# Fitting an antibody to the helical surface of an endonuclease domain

The surface this antibody covers is mostly helical, with charged side chains interspersed among hydrophobic ones and loops and strands at its edges. It belongs to a PD(D/E)XK endonuclease domain-containing protein from Dehalococcoidia.

Target sequence: MNEPDSQQRGLAGEYYVAFCLSRLGYDIGITIGRAKVFDMMATCDTGRTINIQVKSTYHGYDWLVADKFDTSENSIVALVRLGLNPKKQPELYFLSGNCANKLITHKYQNHSPRIGRSSVQKEYMDHDFEIIERILRG

Starting antibody Fv: VH: EVKLEESGGGLVQPGGSMKLSCVASGFPFKNKYMNWVRQSPEKGLEWVAEINNNDYPQGTHYAESVKGRFTISRDDSKSSVYLQMNNLRPEDTGIYYCTRLRSLSFDYWGQGTLVTVSA VL: DIVLTQSPASLAVSLGQRATISCRASESVRFALKQYLNWFQQKPGQPPKLLIYSASNLASGVPARFSGSGSGTDFSLNIHPMEEDDIAMYFCQQSRSRSFTFGGGTKLEIK

This is the structural model for those sequences.
């Protein structure tokens, strides 16, 4: 049996974030395109919006990321870890772009940038939606 | 297990300055929303300031009554929050509590430190 | 700022009876599916203690005789049955706006 590829992992993560936010009452627009800047937009009845970039891993200890996230006030990074057991809830963490940038590391010189799971778990709670709430409600 | 310990209060003359400190333990401190709330007989409980993350443009917020005079700051390496209070007035007198905000509720409070502004 | 008006200012209740404290907000404290209204208990010489968050959820370790209800602008804290340990000041507090505010408090005593 083959593990999900990077496209399948990305899609699964995006749908999971959309599921979580939709059931909390937010309106979600998922972006489609070849060169998109963010994966989805969330909004609510206040008219405020957030732009969300989703990074997914299957069961690894790192998320592969770009070298810098957008640091705009309404730009959020969602880190999803799907896990091996489909009956168990994925891990989900929300970070501002600034906070996510502080966690970017390289294992070796010229290696792809990443965010380590243990670094995230140290300071962020799984399924904590407070940053989304604060931005959208104003 | 969660513990917040305030210090630095005392007697100060009007126009003076004072710095309050709060040391946190028992929870992951970095990137949490920390607040100061004060209490006096005349005004009751009054929110003073919030700090969440120094990297955020919206990282600090102040009550209108203290804006421009008070500065909240944090040192994540020491799990500490500070309140620098300048140009103090008698109406700033009260017990100052360090408190954690989680899910937009103040779920843990310190014992408080008394600030008295009097000639 | 959102003004919170508590009533009554003082309440005396017999042991075993129901105590009801009201909080009215000058504007709605609702956002999305949540009511951003919290309740606190404060005993002499102690800091406030969270009792109820988001209008109706019991904080950890709070006895089931405490309950909260309401939506929008009108909220209530109920204590039933009233016990001697419940003699305290009670405050409502809103987190809907960035300028958090508290009610003026209600003193609860045994009749």
């Amino acid at each position: 049996m083959n593990e999900p590829d990077s496209q399948q992992r990305g899609l699964a993560g995006e749908y999971y974030v959309a599921f979580c936010l939709s059931r909390l009452g937010y309106d979600i627009g998922i972006t489609i395109g070849r060169a998109k800047v963010f994966d989805m937009m969330a909004t609510c009845d206040t008219g405020r919006t957030i732009n969300i970039q989703v990074k997914s891993t299957y069961h690894g200890y790192d998320w592969l990321v770009a070298d810098k996230f957008d640091t705009s006030e309404n730009s959020i990074v969602a880190l999803v870890r799907l896990g091996l057991n489909p009956k168990k809830q994925p891990e989900l963490y929300f970070l501002s772009g600034n906070c996510a940038n502080k966690l970017i590391t390289h294992k070796y010189q010229n290696h792809s940038p990443r965010i380590g799971r243990s670094s995230v778990q140290k300071e962020y709670m799984d399924h904590d939606f407070e940053i989304i709430e604060r931005i959208l409600r104003g | 297990e969660v513990k917040l310990e305030e210090s630095g209060g005392g007697l100060v003359q009007p126009g003076g300055s004072m710095k309050l400190s709060c040391v946190a333990s028992g929870f992951p401190f970095k990137n949490k929303y920390m607040n100061w709330v004060r209490q006096s007989p005349e005004k009751g409980l009054e929110w003073v300031a919030e700090i969440n993350n120094n990297d955020y443009p919206q990282g600090t917020h102040y009550a209108e009554s203290v804006k421009g005079r008070f500065t909240i700051s944090r040192d994540d390496s020491k799990s500490s929050v500070y309140l620098q209070m300048n140009n103090l007035r008698p109406e700033d007198t009260g017990i100052y509590y360090c408190t954690r905000l989680r899910s937009l509720s103040f779920d843990y409070w310190g014992q408080g430190t008394l600030v008295t502004v009097s000639a | 700022d959102i003004v919170l008006t508590q009533s009554p200012a003082s309440l005396a209740v017999s042991l075993g009876q129901r105590a009801t404290i009201s909080c009215r907000a000058s504007e709605s404290v609702r956002f999305a599916l949540k009511q951003y209204l919290n309740w606190f208990q404060q005993k002499p010489g102690q800091p406030p203690k969270l009792l109820i968050y988001s209008a109706s959820n019991l904080a950890s370790g709070v006895p089931a005789r405490f309950s909260g209800s309401g939506s929008g602008t009108d909220f209530s804290l109920n204590i039933h049955p009233m016990e001697e340990d419940d003699i305290a000041m009670y405050f409502c507090q809103q987190s809907r706006s960035r300028s958090f505010t508290f009610g003026g408090g209600t003193k609860l005593e045994i009749k």

All structures and binding outcomes here are computed, not measured. Numbering runs sequentially along each chain; residues marked heavy or light are the antibody's, and the others are the target's. Each variant is built from and compared with the incumbent, the best design so far.

## 1. Heavy Leu101→Tyr, light Phe31→Pro

Does this pair gain affinity?

Result: No, predicted affinity falls sharply, and no reliable binding pose emerges. In the incumbent, heavy Leu101 in CDR-H3 grazes Glu130 and Arg134, while light Phe31 in CDR-L1 rests against Tyr26, Cys44, Leu136 and Arg137. Proline would surrender that broad aromatic contact, though crowding by tyrosine could also contribute.

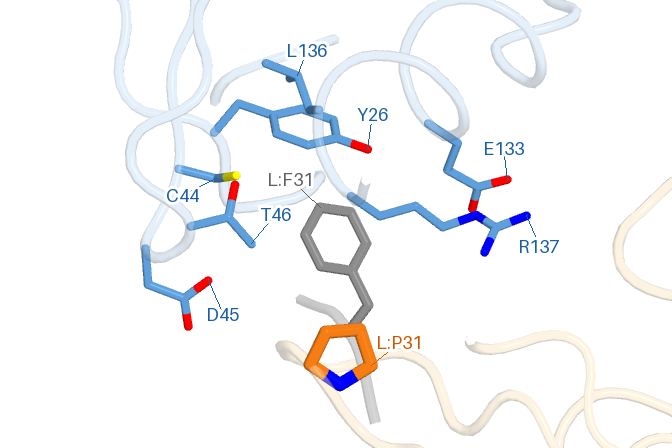
Light Phe31→Pro, overlaid on the earlier pose near Tyr26, Cys44, Leu136 and Arg137, with the old side chain gray, the new orange and target residues blue. Here and below, any dashes link polar atoms that lie close in one sampled model; only those that persist from model to model count as bonds in the text.

## 2. Light Ser95→Tyr

Imagine changing only this CDR-L3 residue: how would affinity compare?

Result: Predicted affinity is lower. Both residues hydrogen-bond to Arg137 through their backbone, and light Tyr36 gains packing against that arginine. The contacts don't explain the decline; perhaps the ring is too bulky here.

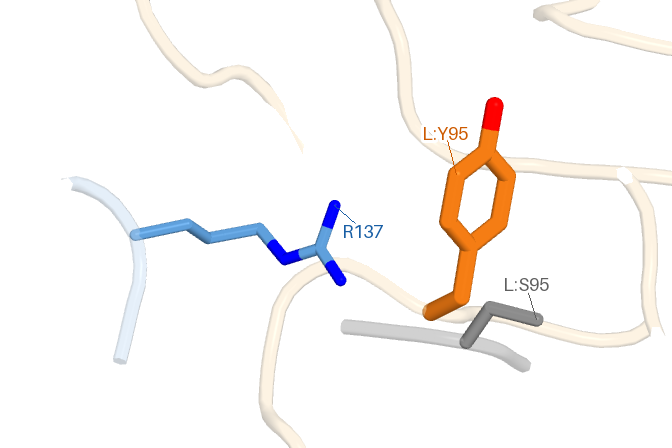
Light Ser95→Tyr beside target Arg137.

## 3. Heavy Pro28→His, light Leu33→Ile

How do these substitutions affect recognition?

Result: Predicted recognition improves, and both are carried forward. In CDR-H1, heavy His28 keeps proline's packing on Glu123 and adds a hydrogen bond to the Lys122 backbone, which proline cannot donate. Heavy Lys30 loses its Glu123 packing, while light Ile33 sits against Leu24 as leucine did. The new bond may help, but neither substitution is isolated.

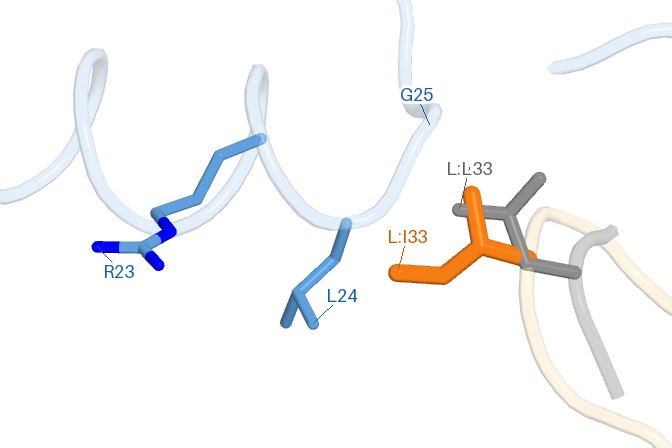
Light Leu33→Ile near target Arg23, Leu24 and Gly25.

## 4. Light Ala32→Gly

Is this a gain-of-affinity substitution?

Result: No, it reduces predicted affinity. Alanine nestles against Gly25, whereas glycine only skims it and Leu24. Light Phe31 trades Thr46 and Leu136 for Gly25, and heavy Leu104 leaves Arg137. Light Arg96 gains a salt bridge to Asp45, but removing the methyl group seems to loosen the surrounding fit.

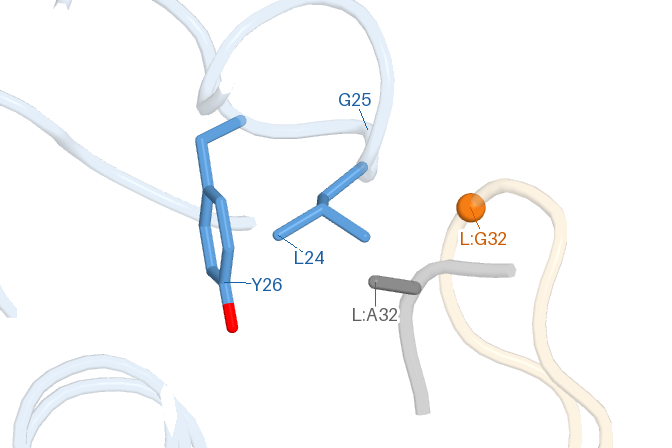
Light Ala32→Gly near target Leu24, Gly25 and Tyr26.

## 5. Heavy Tyr56→Ile

How would a variant with just this CDR-H2 change compare?

Result: Predicted affinity is roughly unchanged, so the incumbent stays. Tyrosine lies against Ile131, while isoleucine finds no lasting partner. That hydrophobic contact appears dispensable.

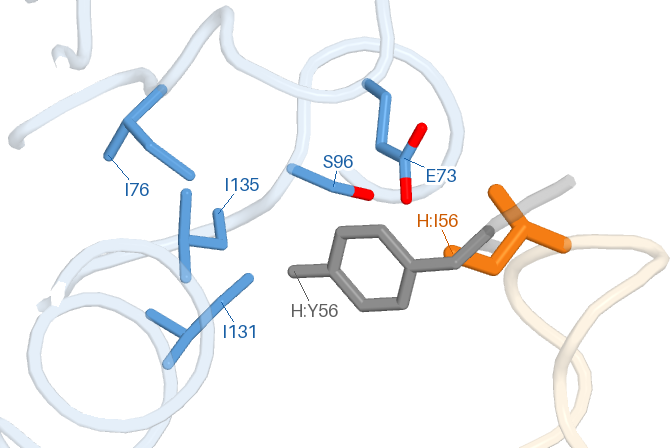
Heavy Tyr56→Ile near target Ser96, Ile131 and Ile135.

## 6. Heavy Tyr56→Leu, light Arg98→Tyr

What does this pair do to recognition?

Result: Predicted recognition looks essentially the same, and neither is kept. Heavy Leu56 reaches hydrophobic Ile135 as well as Ile131. In CDR-L3, light Arg98 only brushes Arg137 and Gly138, whereas tyrosine hydrogen-bonds to Arg134. Heavy Lys30 and heavy Asp55 gain contacts too, yet the additions bring no net benefit.

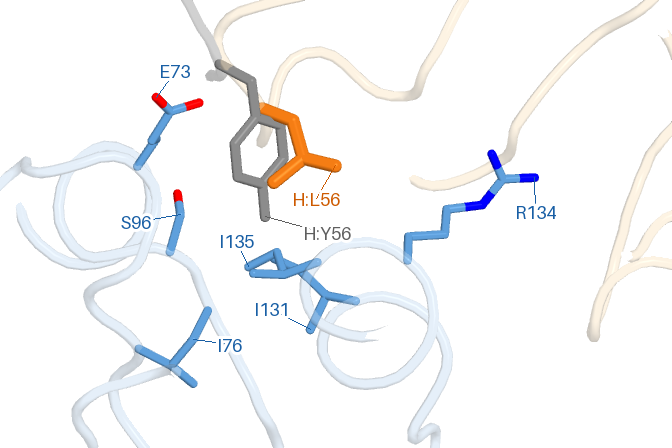
Heavy Tyr56→Leu near target Ile131, Arg134 and Ile135.

## 7. Heavy Lys32→Arg, heavy Glu50→Pro, light Arg98→Ile

Do these substitutions raise affinity?

Result: No, predicted affinity plunges, with no trustworthy pose. Heavy Lys32 and light Arg98 make little contact in the incumbent, but heavy Glu50 forms a salt bridge with Arg134. Proline removes that charge and could distort the backbone, making it the likeliest, though unproven, cause.

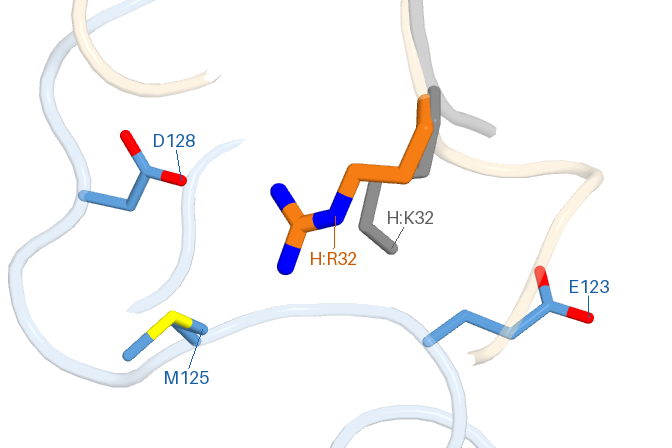
Heavy Lys32→Arg, overlaid on the earlier pose near target Glu123, Met125 and Asp128.

## 8. Heavy Leu104→Lys, light Ile33→Val

Suppose only these residues change: how would affinity compare?

Result: Predicted affinity is far lower, and the model cannot place the antibody with confidence. Heavy Leu104 packs against Arg134 and Arg137, so lysine would bring positive charge between two arginines. Valine would also shorten light residue 33's reach toward Leu24. Either could contribute.

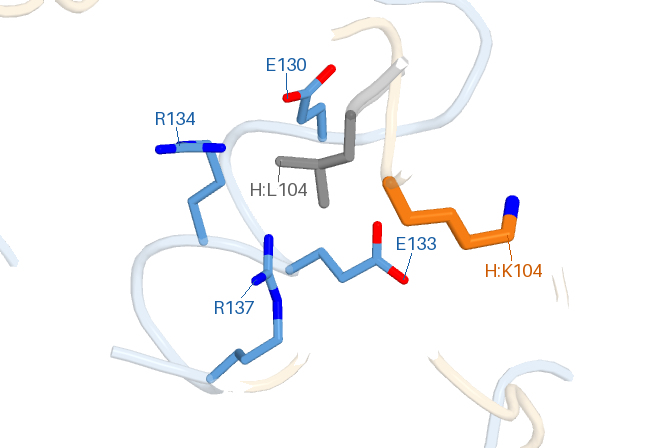
Heavy Leu104→Lys near target Glu130, Glu133, Arg134 and Arg137.

## 9. Light Lys34→Gly, light Arg98→Ile

How does recognition respond to this pair?

Result: Predicted recognition suffers badly, leaving no dependable pose. Glycine removes light Lys34's salt bridge to Glu133 and may make CDR-L1 floppier. Light Arg98 has only glancing contacts to lose, but its isoleucine replacement also appears in variant 7 and may share responsibility.

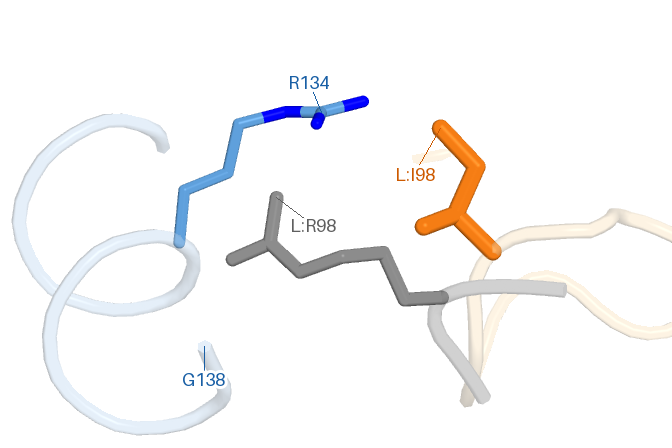
Light Arg98→Ile near target Arg134 and Gly138.

## 10. Heavy Arg102→Met

Does this CDR-H3 substitution gain affinity?

Result: No, predicted affinity holds about level, and the incumbent stays. Arginine leans on Met125; methionine only grazes it and Glu130. Heavy His28, heavy Tyr56 and light Arg96 also lose contacts at no evident cost. Positive charge seems optional at this position.

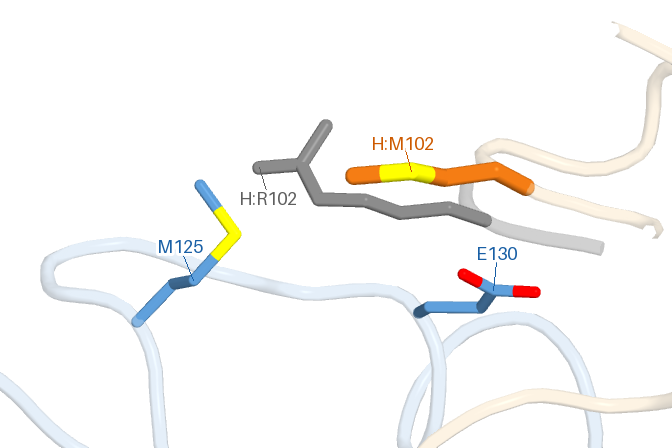
Heavy Arg102→Met near target Met125 and Glu130.

## 11. Heavy His28→Pro, heavy Arg102→Ser, light Ser95→Ala

Picture these changes together: where would affinity stand?

Result: Predicted affinity is comparable, and none is kept. Heavy Pro28 exchanges histidine's Lys122 and Glu123 contacts for packing on Met125, which heavy residue 102 relinquishes as serine. Light Ala95 retains the backbone bond to Arg137. New hydrogen bonds, from heavy Asp55 to Ser96 and light Arg98 to Gly138, may offset the losses.

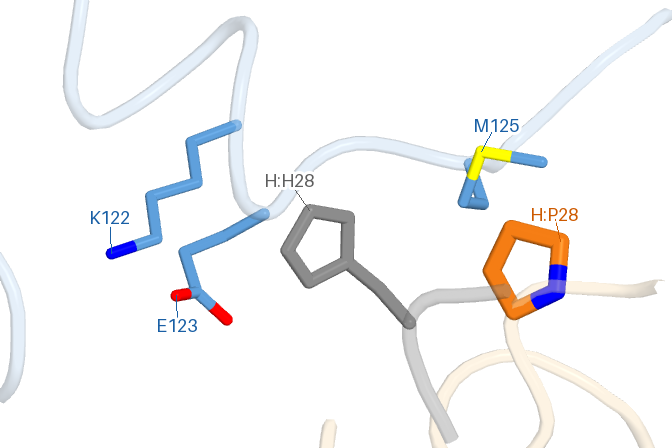
Heavy His28→Pro near target Lys122, Glu123 and Met125.

## 12. Light Phe100→Tyr

What does adding this hydroxyl in CDR-L3 do to recognition?

Result: Predicted recognition improves, making this the incumbent. Phenylalanine has no consistent target contact, whereas tyrosine both hydrogen-bonds to Arg137 and packs against it. A polar-tipped ring plausibly suits the arginine, enough to outweigh light Phe31 slipping from Tyr26, Cys44 and Leu136.

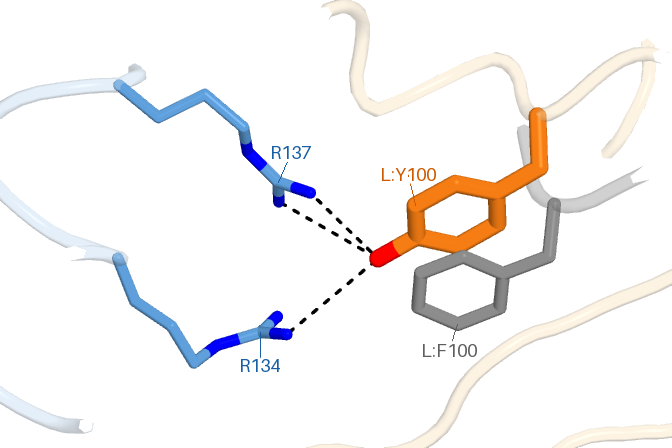
Light Phe100→Tyr near target Arg134 and Arg137.

## 13. Light Phe31→Tyr, light Ile33→Leu

Is this CDR-L1 pair a gain in affinity?

Result: No, predicted affinity drops steeply, and no credible pose remains. In the incumbent, light Phe31 contacts Thr46, Glu133 and Arg137, while light Ile33 packs on Leu24 and shares a backbone hydrogen bond with it. The starting design accommodates leucine, so suspicion falls on tyrosine's hydroxyl, which may not fit.

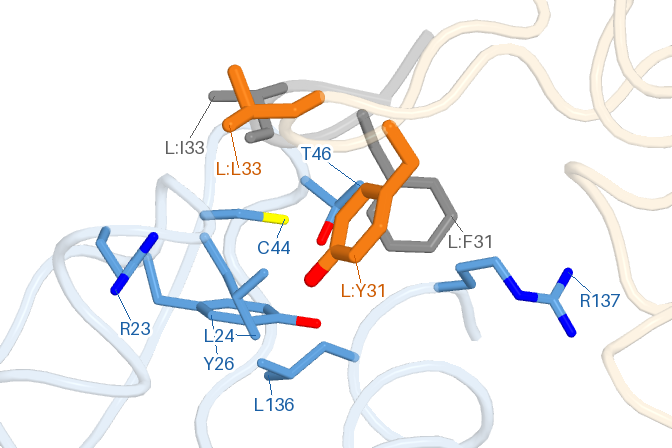
Light Phe31→Tyr and Ile33→Leu near target Leu24, Tyr26, Cys44, Leu136 and Arg137.

## 14. Light Arg98→Tyr

Imagine this substitution alone: how would affinity compare?

Result: Predicted affinity is lower. As in variant 6, tyrosine replaces faint contacts with a hydrogen bond to Arg134. Heavy Asn31 and light Phe31 gain contacts too, but light Tyr100 loses its packing on Arg137. The neighbouring tyrosines may compete, which would fit the neutral outcome before light Tyr100 was present.

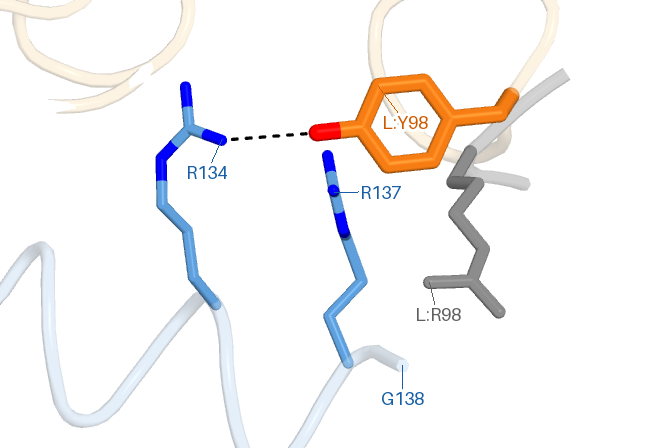
Light Arg98→Tyr near target Arg134, Arg137 and Gly138.

## 15. Heavy Asn54→Gly, heavy Leu101→Phe, light Phe31→Tyr

How well does this combination recognise the target?

Result: Predicted recognition is much poorer, with no convincing pose. In the incumbent, heavy Asn54 merely skims Lys102, and heavy Leu101 lightly meets Glu130 and Arg134. A ring at heavy 101 echoes variant 1, and light Tyr31 echoes variant 13. Both could crowd the interface, but their effects cannot be separated.

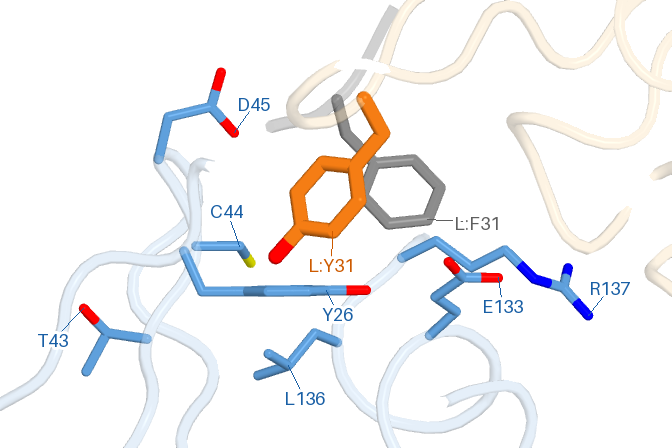
Light Phe31→Tyr near target Tyr26, Cys44, Leu136 and Arg137.

## 16. Heavy Leu101→Asn, heavy Arg102→Lys, light Ser95→Ala

Do these substitutions gain affinity?

Result: Yes, predicted affinity improves, and all are kept. Heavy Asn101 turns a marginal contact into a hydrogen bond with Arg134. Heavy Lys102, like the arginine, hardly engages Glu130, and light Ala95 preserves the backbone bond to Arg137. Heavy Asn31, heavy Leu104 and light Phe31 gain contacts, while light Tyr100 stops packing on Arg137. Asparagine's compact amide is a plausible contributor, though it is not tested alone.

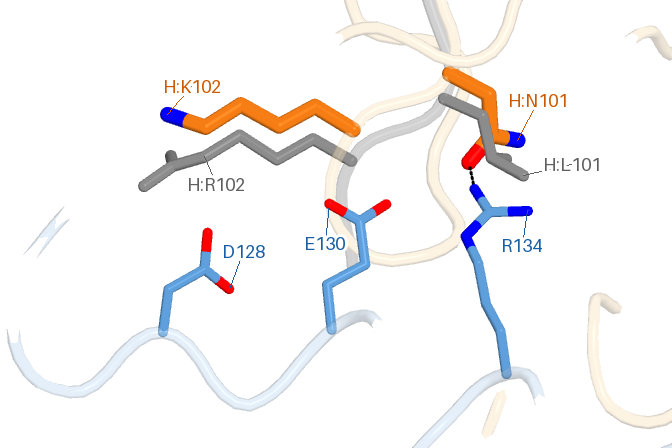
Heavy Leu101→Asn and Arg102→Lys near target Asp128, Glu130 and Arg134.

## What this target wants

Variant 16 is the best overall, with a confidently modelled interface and predicted binding far better than the start's. It carries heavy His28, Asn101 and Lys102, and light Ile33, Ala95 and Tyr100.

Final antibody Fv: VH: EVKLEESGGGLVQPGGSMKLSCVASGFHFKNKYMNWVRQSPEKGLEWVAEINNNDYPQGTHYAESVKGRFTISRDDSKSSVYLQMNNLRPEDTGIYYCTRNKSLSFDYWGQGTLVTVSA VL: DIVLTQSPASLAVSLGQRATISCRASESVRFAIKQYLNWFQQKPGQPPKLLIYSASNLASGVPARFSGSGSGTDFSLNIHPMEEDDIAMYFCQQARSRSYTFGGGTKLEIK

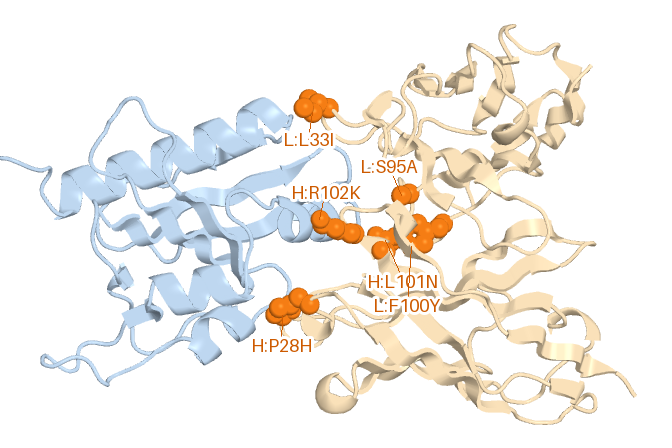
The final complex, with the target pale blue, the antibody pale orange and side chains that differ from the start as orange spheres.

The predictions favor complementing the target's charged helix: acidic heavy Glu50 and polar heavy Asn101 at Arg134, basic light Lys34 and hydrogen-bonding light Tyr36 at Glu133, and nonpolar heavy Leu104 across both arginines. Light Tyr100 is a predicted gain by itself, although its Arg137 contacts do not persist in the final model.

Beside that helix, they favor hydrophobic packing in CDR-L1: light Phe31 against Tyr26, Cys44 and Leu136, light Ala32 against Gly25, and light Ile33 against Leu24. Light 95 bonds through its backbone and appears to suit a small side chain. Polar CDR-H1 residues meet Glu123, while heavy 56 and 102 tolerate variety.

The single substitutions to avoid are light Ala32→Gly, light Ser95→Tyr and, alongside light Tyr100, light Arg98→Tyr. With less certainty, because the evidence comes from combinations, the predictions also discourage replacing light Phe31, putting a ring at heavy 101 or positive charge at heavy 104, and removing the salt bridges to Glu133 and Arg134.